# Editing a minibinder against a GP-PDE domain protein

A tryptophan sat among acidic strand residues in the binding site of this GP-PDE domain-containing protein from Paludibacter. All structures and binding effects described here were inferred by computation, not observed.

Target sequence: MSSFINAQKLGVYGSELDVHLTADNVLVVFHDNSIQGHEISSSTYAELRDLKIANGESLPTLEAHLLQAKKHKKTKLIIEIKPKKDIELENRTVLAVLELVRKYKLQKRVEYISFSINICKELVKLKAGAPVAYLCMSGVAYTPKELKAWGINGLDYHHSLLLKNPEWITEAKALGLTTNVWTVNVNDLIQKFIELKVDYITTDVPDKVSEMLRK

Starting 73-residue minibinder: MVPDFDSPEGFRQFLLAFPGPGSEMEKATPEEQEREIDRILAYFGQEPTPENRELYRDFFRYFLRKVSRVPVQ

Predicted structure:
Amino acid sequence: MSSFINAQKLGVYGSELDVHLTADNVLVVFHDNSIQGHEISSSTYAELRDLKIANGESLPTLEAHLLQAKKHKKTKLIIEIKPKKDIELENRTVLAVLELVRKYKLQKRVEYISFSINICKELVKLKAGAPVAYLCMSGVAYTPKELKAWGINGLDYHHSLLLKNPEWITEAKALGLTTNVWTVNVNDLIQKFIELKVDYITTDVPDKVSEMLRK
Amino acid sequence: MVPDFDSPEGFRQFLLAFPGPGSEMEKATPEEQEREIDRILAYFGQEPTPENRELYRDFFRYFLRKVSRVPVQ
């Protein structure tokens, strides 16, 4: 909750949330698959609820974040659905997220990202009604044409992949896909991706990037 | 365990096995961050090349949500 509220204060594009499904089908927000030795997918919400996370807060639910987002109508939520131990759990997590977003009528306020190509494809199959971007950092990266063919709406790629294949930025734009490059902190790389016209730069130094954009 | 970063399934297994950087890394100095990267590289049996370190630094910052998404256009 604190990091979500802080992002709203800073006025950056969207707040990014990492979601997991508990054994009793509660959606929680946490950056890791486990909390203090408890694997989230194998634990009930009651077992996790009172574990203290790094800032002294209790483990928040996705529902609590959605209710907060309704209070702040300018907020865009970027929901990251992490890969799960099996495809069935991934598909159940996607369904649970989509049902909750629909319950609160927040489809126009969300975007989805995942390192799992199956999660991205399931979001498309279940008609998420919001943009879906594929996260990639290494290994075999899918081209903009491949992602477009699967109905995926964007590339969310580590800078090494886009430096190796800079034409993917132009190709993505031509196909109507968005590009986000991460994690770009060094002036030469920031300038390079500004010149390549990516849609977003994800960075530790947002004030530096904003300053360089004003040149 | 040594994941195969050259395939989507190998990368997926890496993410499931990732030991996490620990909650205190949000306040870490650069030196502390590099030691944690060394721990993770050793955990996965990977060489501490400049390329591997850069990849983990970037992923680590993203994993902990210490970053902001800035529109270019």

Each design was compared with the parent sequence, the best so far. Edited residues belong to the binder, and their contact partners to the target.

## Design 1: Asp6Gly/Pro21Ile

Loop residue Asp6 grazed target Gly139 and Val140, while Pro21 in helix 2 had no steady partner. The pair was predicted to be beneficial and was carried forward. Gly6 brushed Ser138 and Gly139, and Ile21 brushed Asp32, contacts too faint to explain the gain.

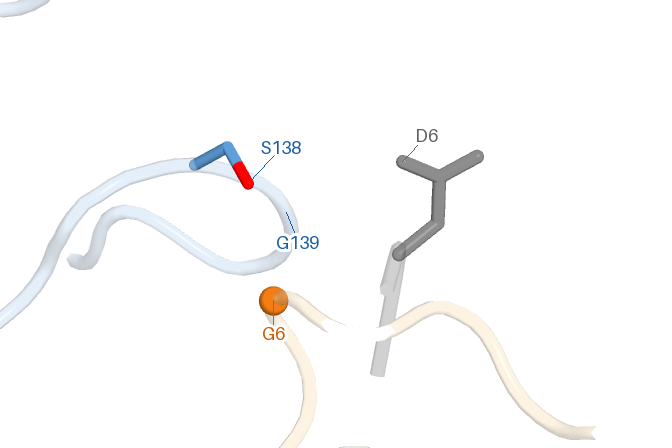
Asp6Gly near Ser138 and Gly139, with the old binder laid onto the new pose (old residue gray, new orange, target blue). In every panel, a dashed line is a polar contact in that particular model; a bond that most other predictions lack is treated as absent in the text.

## Design 2: Pro8Glu/Gly20Asn

Pro8 in helix 1 skimmed target Phe115 and Ile117, and the Gly20 loop backbone hydrogen-bonded to Ser34. The modelled interface improved, making this the parent sequence. Glu8 lay against Phe115 and Ser116 and hydrogen-bonded to Tyr134 and the Ile117 backbone, while Asn20 made only glancing contacts. The carboxylate's hydrogen bonds may explain the gain, though neither edit was tested alone.

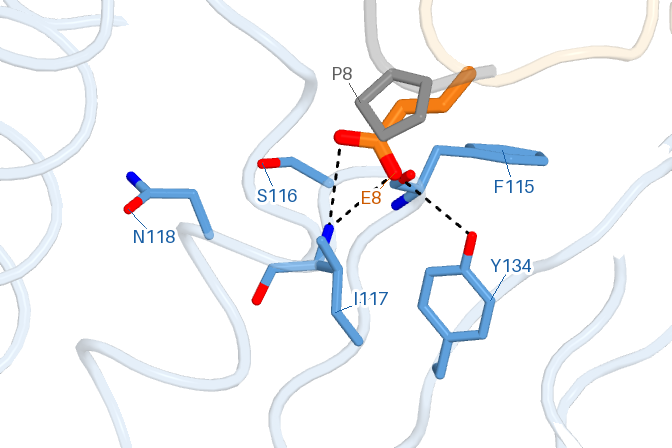
Pro8Glu beside target Phe115, Ser116, Ile117 and Tyr134.

## Design 3: Asp58Glu/Phe63Met

In helix 4, Asp58 hydrogen-bonded to target His158, His159 and Thr183, and Phe63 rested against His31 and Lys82. The edits were predicted to be neutral and were not kept. Glu58 still bonded to both histidines and Met63 still met His31, so similar chemistry apparently sufficed.

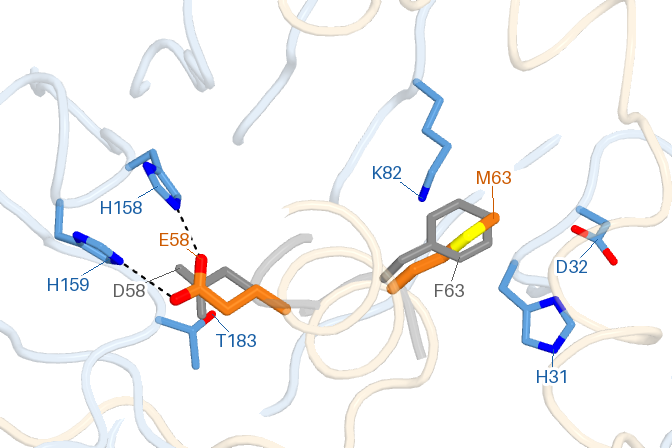
Asp58Glu/Phe63Met with target His31, Lys82, His158 and His159.

## Design 4: Ser7Leu/Phe59Ile

Loop residue Ser7 grazed target Ser138, and Phe59 in helix 4 leaned on Met137. The design scored far below the parent sequence and was dropped. Leu7 brushed Val140, and Ile59 contacted Met137 and Trp182. Binder Tyr62 lost its hydrogen bond to Glu80, but the contacts did not explain so large a loss.

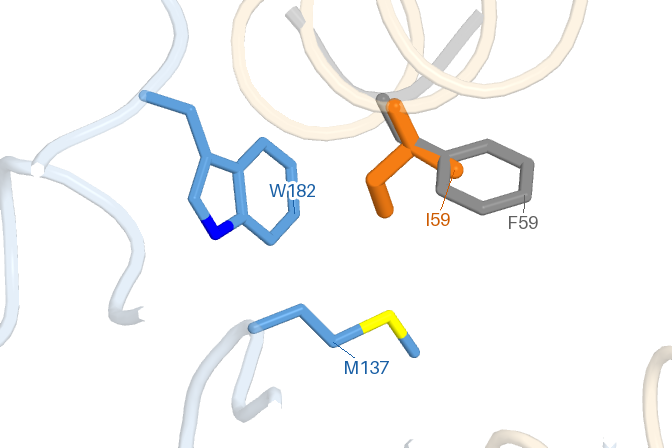
Phe59Ile beside target Met137 and Trp182.

## Design 5: Glu8Met/Val70Tyr

Glu8 hydrogen-bonded to target Ile117 and Tyr134, while Val70 in the binder's strand nestled against Pro206 and Val209. A large predicted loss ruled the pair out. Met8 made neither bond; Tyr70 left Pro206, reached Leu213 and hydrogen-bonded to Ser210. Lost polar anchoring, added bulk or both may have been responsible.

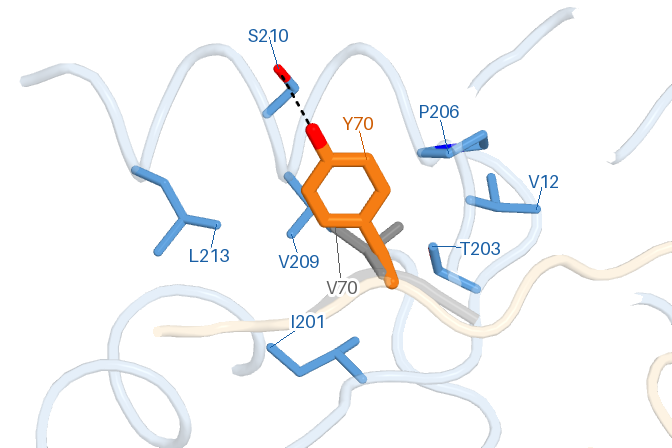
Val70Tyr among target Pro206, Val209, Ser210 and Leu213.

## Design 6: Glu8Gln/Leu55Asn

Glu8 lay along target Phe115 and Ser116, and Leu55 in helix 4 touched Met137 and His158. The combination was predicted to be deleterious and was discarded. Gln8 kept the Ile117 bond but traded Tyr134 for Tyr142, while Asn55 lost Met137. Removing either the charge or the hydrophobic contact could account for this.

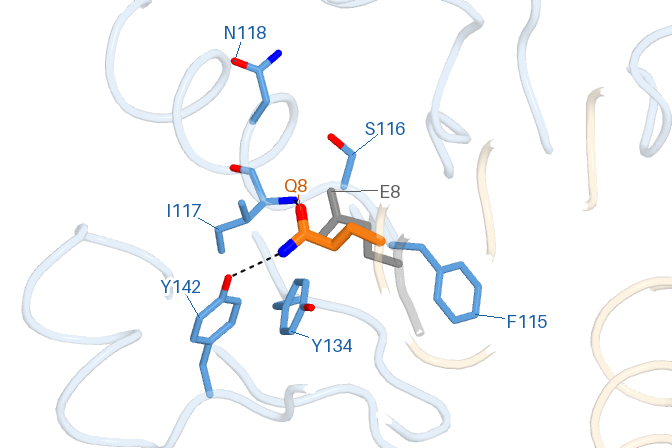
Glu8Gln near target Ile117, Tyr134 and Tyr142.

## Design 7: Gly22Ala/Ser68Gly

Gly22 in helix 2 hydrogen-bonded to target Asp32; strand residue Ser68 paired with the Thr203 backbone and touched Pro206. The modelled interface deteriorated, so the parent sequence stood. Ala22 kept its bond and added His31, whereas Gly68 paired with Gly14 instead. Flexible glycine may have loosened the strand.

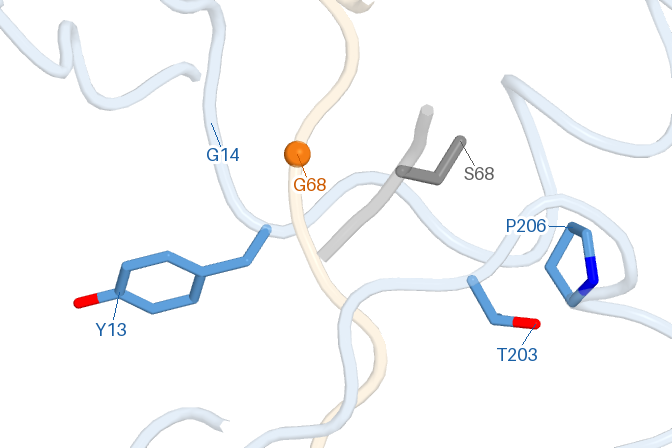
Ser68Gly with target Gly14, Thr203 and Pro206.

## Design 8: Glu26Ala/Tyr62His

Glu26 in helix 2 hydrogen-bonded to target His31. Tyr62 in helix 4 bonded to Glu16 and Glu80 and contacted Phe115, Leu135 and Trp182. The edits were predicted to be harmless but were not adopted. Ala26 had no steady partner and His62 kept only Trp182, suggesting that those hydrogen bonds were dispensable.

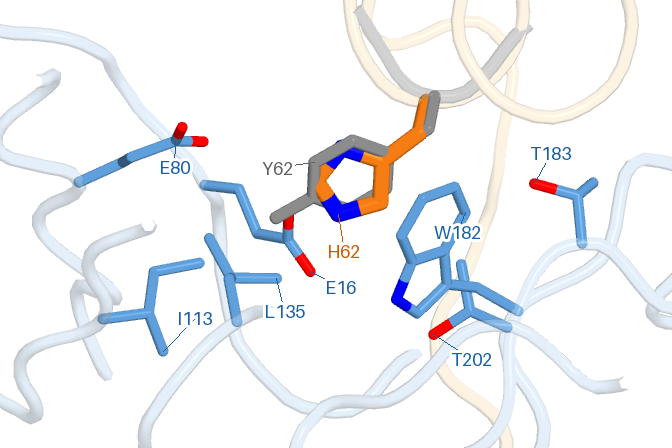
Tyr62His near target Glu16, Glu80 and Trp182.

## Design 9: Gly6Phe/Arg12Gln

Gly6 paired with the target's Ser138 backbone, while Arg12 in helix 1 contacted Pro83 and Lys84 and formed a salt bridge with Glu90. Predicted to be strongly harmful, the pair was rejected. Phe6 kept its backbone bond and added Met137; Gln12 still bonded to Lys84 but lost Glu90. The missing charge, or reduced loop flexibility, offered a plausible cause.

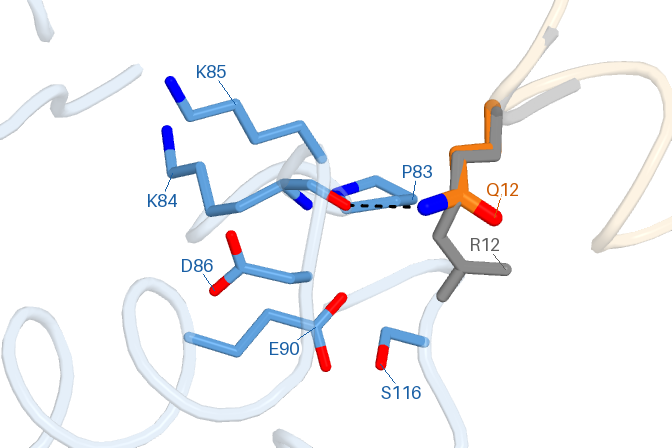
Arg12Gln beside target Pro83, Lys84 and Glu90.

## Design 10: Pro19Leu/Pro71Tyr

Loop residue Pro19 made backbone hydrogen bonds with target Asn33 and Ser34, and strand residue Pro71 sat against Tyr13 and Tyr200. The predicted loss was large, and neither edit survived. The pose shifted, with Leu19 losing Ser34 and Tyr71 losing Tyr13. One or both rigid prolines may have helped position the binder.

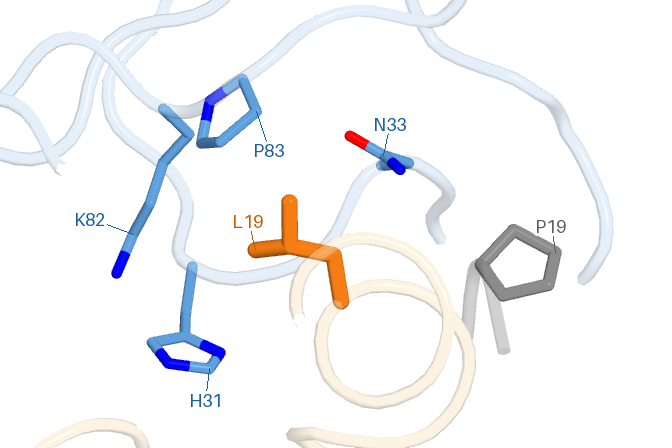
Pro19Leu near target Asn33 and Lys82, with the old binder laid onto the new pose.

## Design 11: Leu55Ala/Pro71Met

Leu55 contacted target Met137 and His158, and Pro71 met Tyr13 and Tyr200. This design scored below the parent sequence and was set aside. Met71 retained both tyrosines, but Ala55 had no steady contact. As with Asn55, lost hydrophobic packing was a likely contributor.

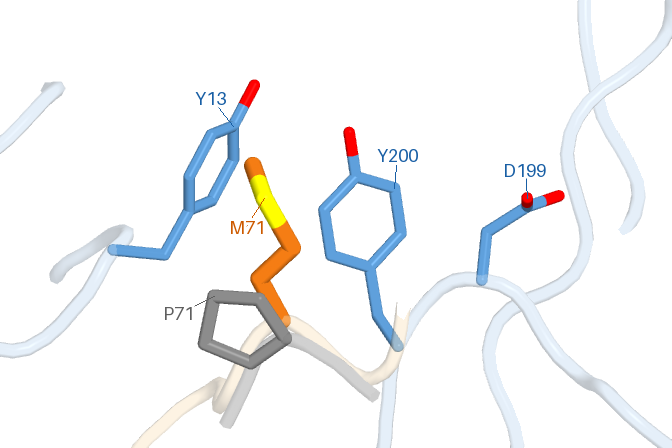
Pro71Met beside target Tyr13 and Tyr200.

## Design 12: Asn20Glu/Glu26Tyr

Asn20 skimmed the target loop around Ser34, and Glu26 bonded to His31. With no predicted change, the parent sequence remained. Glu20 hydrogen-bonded to the Gln36 and Gly37 backbones, and Tyr26 moved to Ala54 and Asn55. Lost packing elsewhere, including against target His158, may have offset these additions.

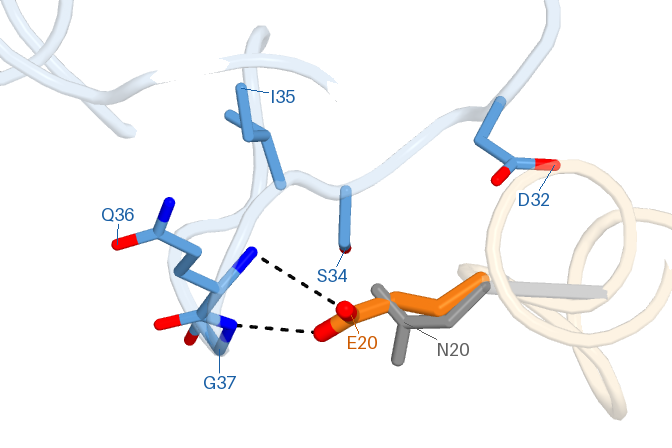
Asn20Glu along target Ser34, Ile35, Gln36 and Gly37.

## Design 13: Ser7Gly/Tyr62Arg

Ser7 lightly touched target Ser138, while Tyr62 lay against Trp182 and bonded to Glu16 and Glu80. The design scored level with the parent sequence and was not retained. Gly7 still grazed Ser138. Arg62 kept Trp182 and formed salt bridges with Glu16 and Asp156, perhaps compensating for the ring in these acidic surroundings.

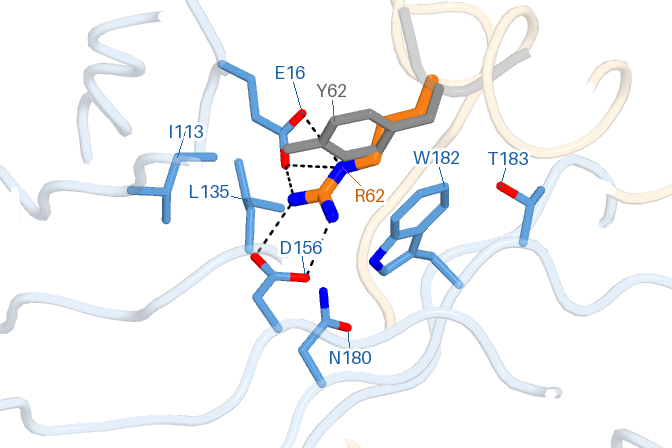
Tyr62Arg among target Glu16, Asp156 and Trp182.

## Design 14: Glu8Lys/Asn20Ser

Glu8 bonded to target Ile117 and Tyr134, and Asn20 brushed the Ser34 loop. The edits were predicted to be harmful and were dropped. Lys8 merely grazed Ile87 and Asn118, and Ser20 stayed peripheral. Lysine's inability to accept hydrogen bonds as a carboxylate does probably contributed.

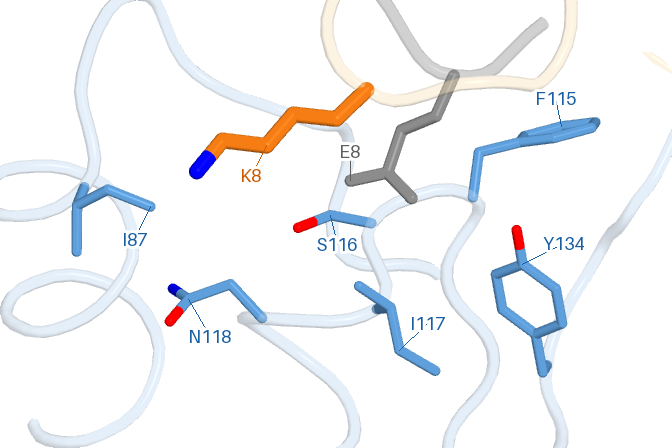
Glu8Lys near target Ile87, Ile117, Asn118 and Tyr134.

## Design 15: Phe63Glu/Val70Pro

Phe63 touched target His31 and Lys82; Val70 paired with Ile201 and contacted Pro206 and Val209. A predicted loss left the parent sequence in place. Pro70 preserved those contacts. Glu63 formed a salt bridge with Lys82 but approached Glu16, Asp18 and Glu80, suggesting charge repulsion, although proline may also have strained the strand.

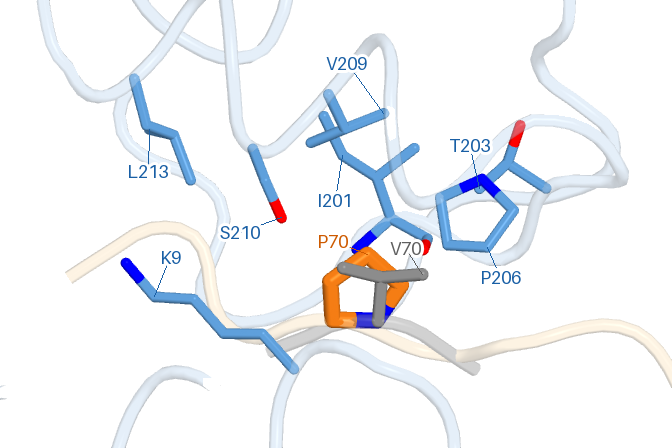
Val70Pro beside target Ile201, Thr203, Pro206 and Val209.

## Design 16: Phe11Arg/Arg69His

Phe11 in helix 1 contacted target Pro83, Phe115 and Met137. Strand residue Arg69 formed salt bridges with Glu16 and Asp156. The pair was predicted to be neutral and was not carried forward. Arg11 hydrogen-bonded to Tyr134 and the Ser138 and Val140 backbones, and His69 to Glu16 and Thr202, possibly balancing the lost packing and salt bridges.

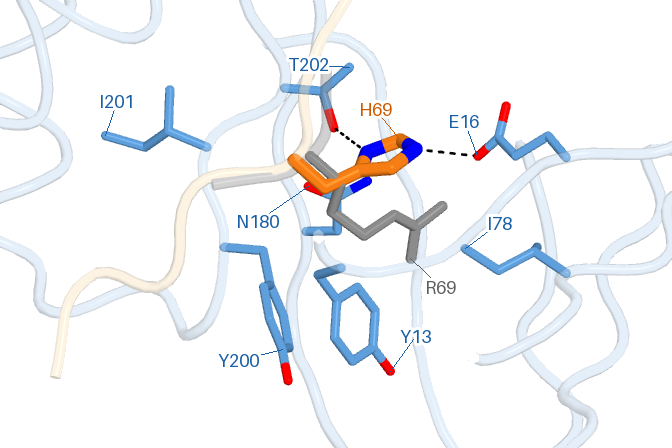
Arg69His among target Tyr13, Glu16, Tyr200 and Thr202.

## What the target wants from a binder

Design 2 was the best overall, scoring above the start with Asp6Gly/Pro8Glu/Gly20Asn/Pro21Ile.

Final sequence: MVPDFGSEEGFRQFLLAFPNIGSEMEKATPEEQEREIDRILAYFGQEPTPENRELYRDFFRYFLRKVSRVPVQ

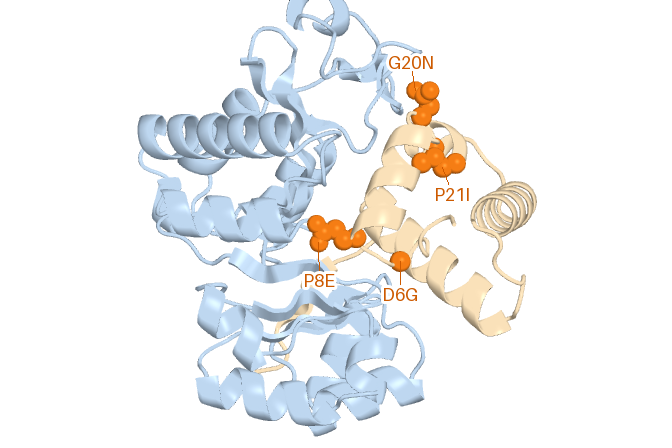
The final complex, with the target pale blue, the binder pale orange and side chains that differ from the start as orange spheres.

Because edits came in pairs, individual preferences remained inferences. In binder helix 1, the predictions favored glutamate at position 8, by target Ile117 and Tyr134, and arginine at 12, opposite Glu90. In helix 4, they favored hydrophobic Leu55 and Phe59 against target Met137, and accepted either acid at 58. Position 62 tolerated tyrosine, histidine or arginine, each touching target Trp182. Along the binder's strand, they favored Ser68 for backbone pairing and compact, nonpolar Val70 and Pro71.

The predictions disfavored designs that removed the charge at 8 or 12, placed a small or polar residue at 55, or introduced isoleucine at 59. The same held for replacing Pro19, Val70 or Pro71, putting glycine at 68, or bringing an acid at 63 close to the target's cluster of Glu16, Asp18 and Glu80.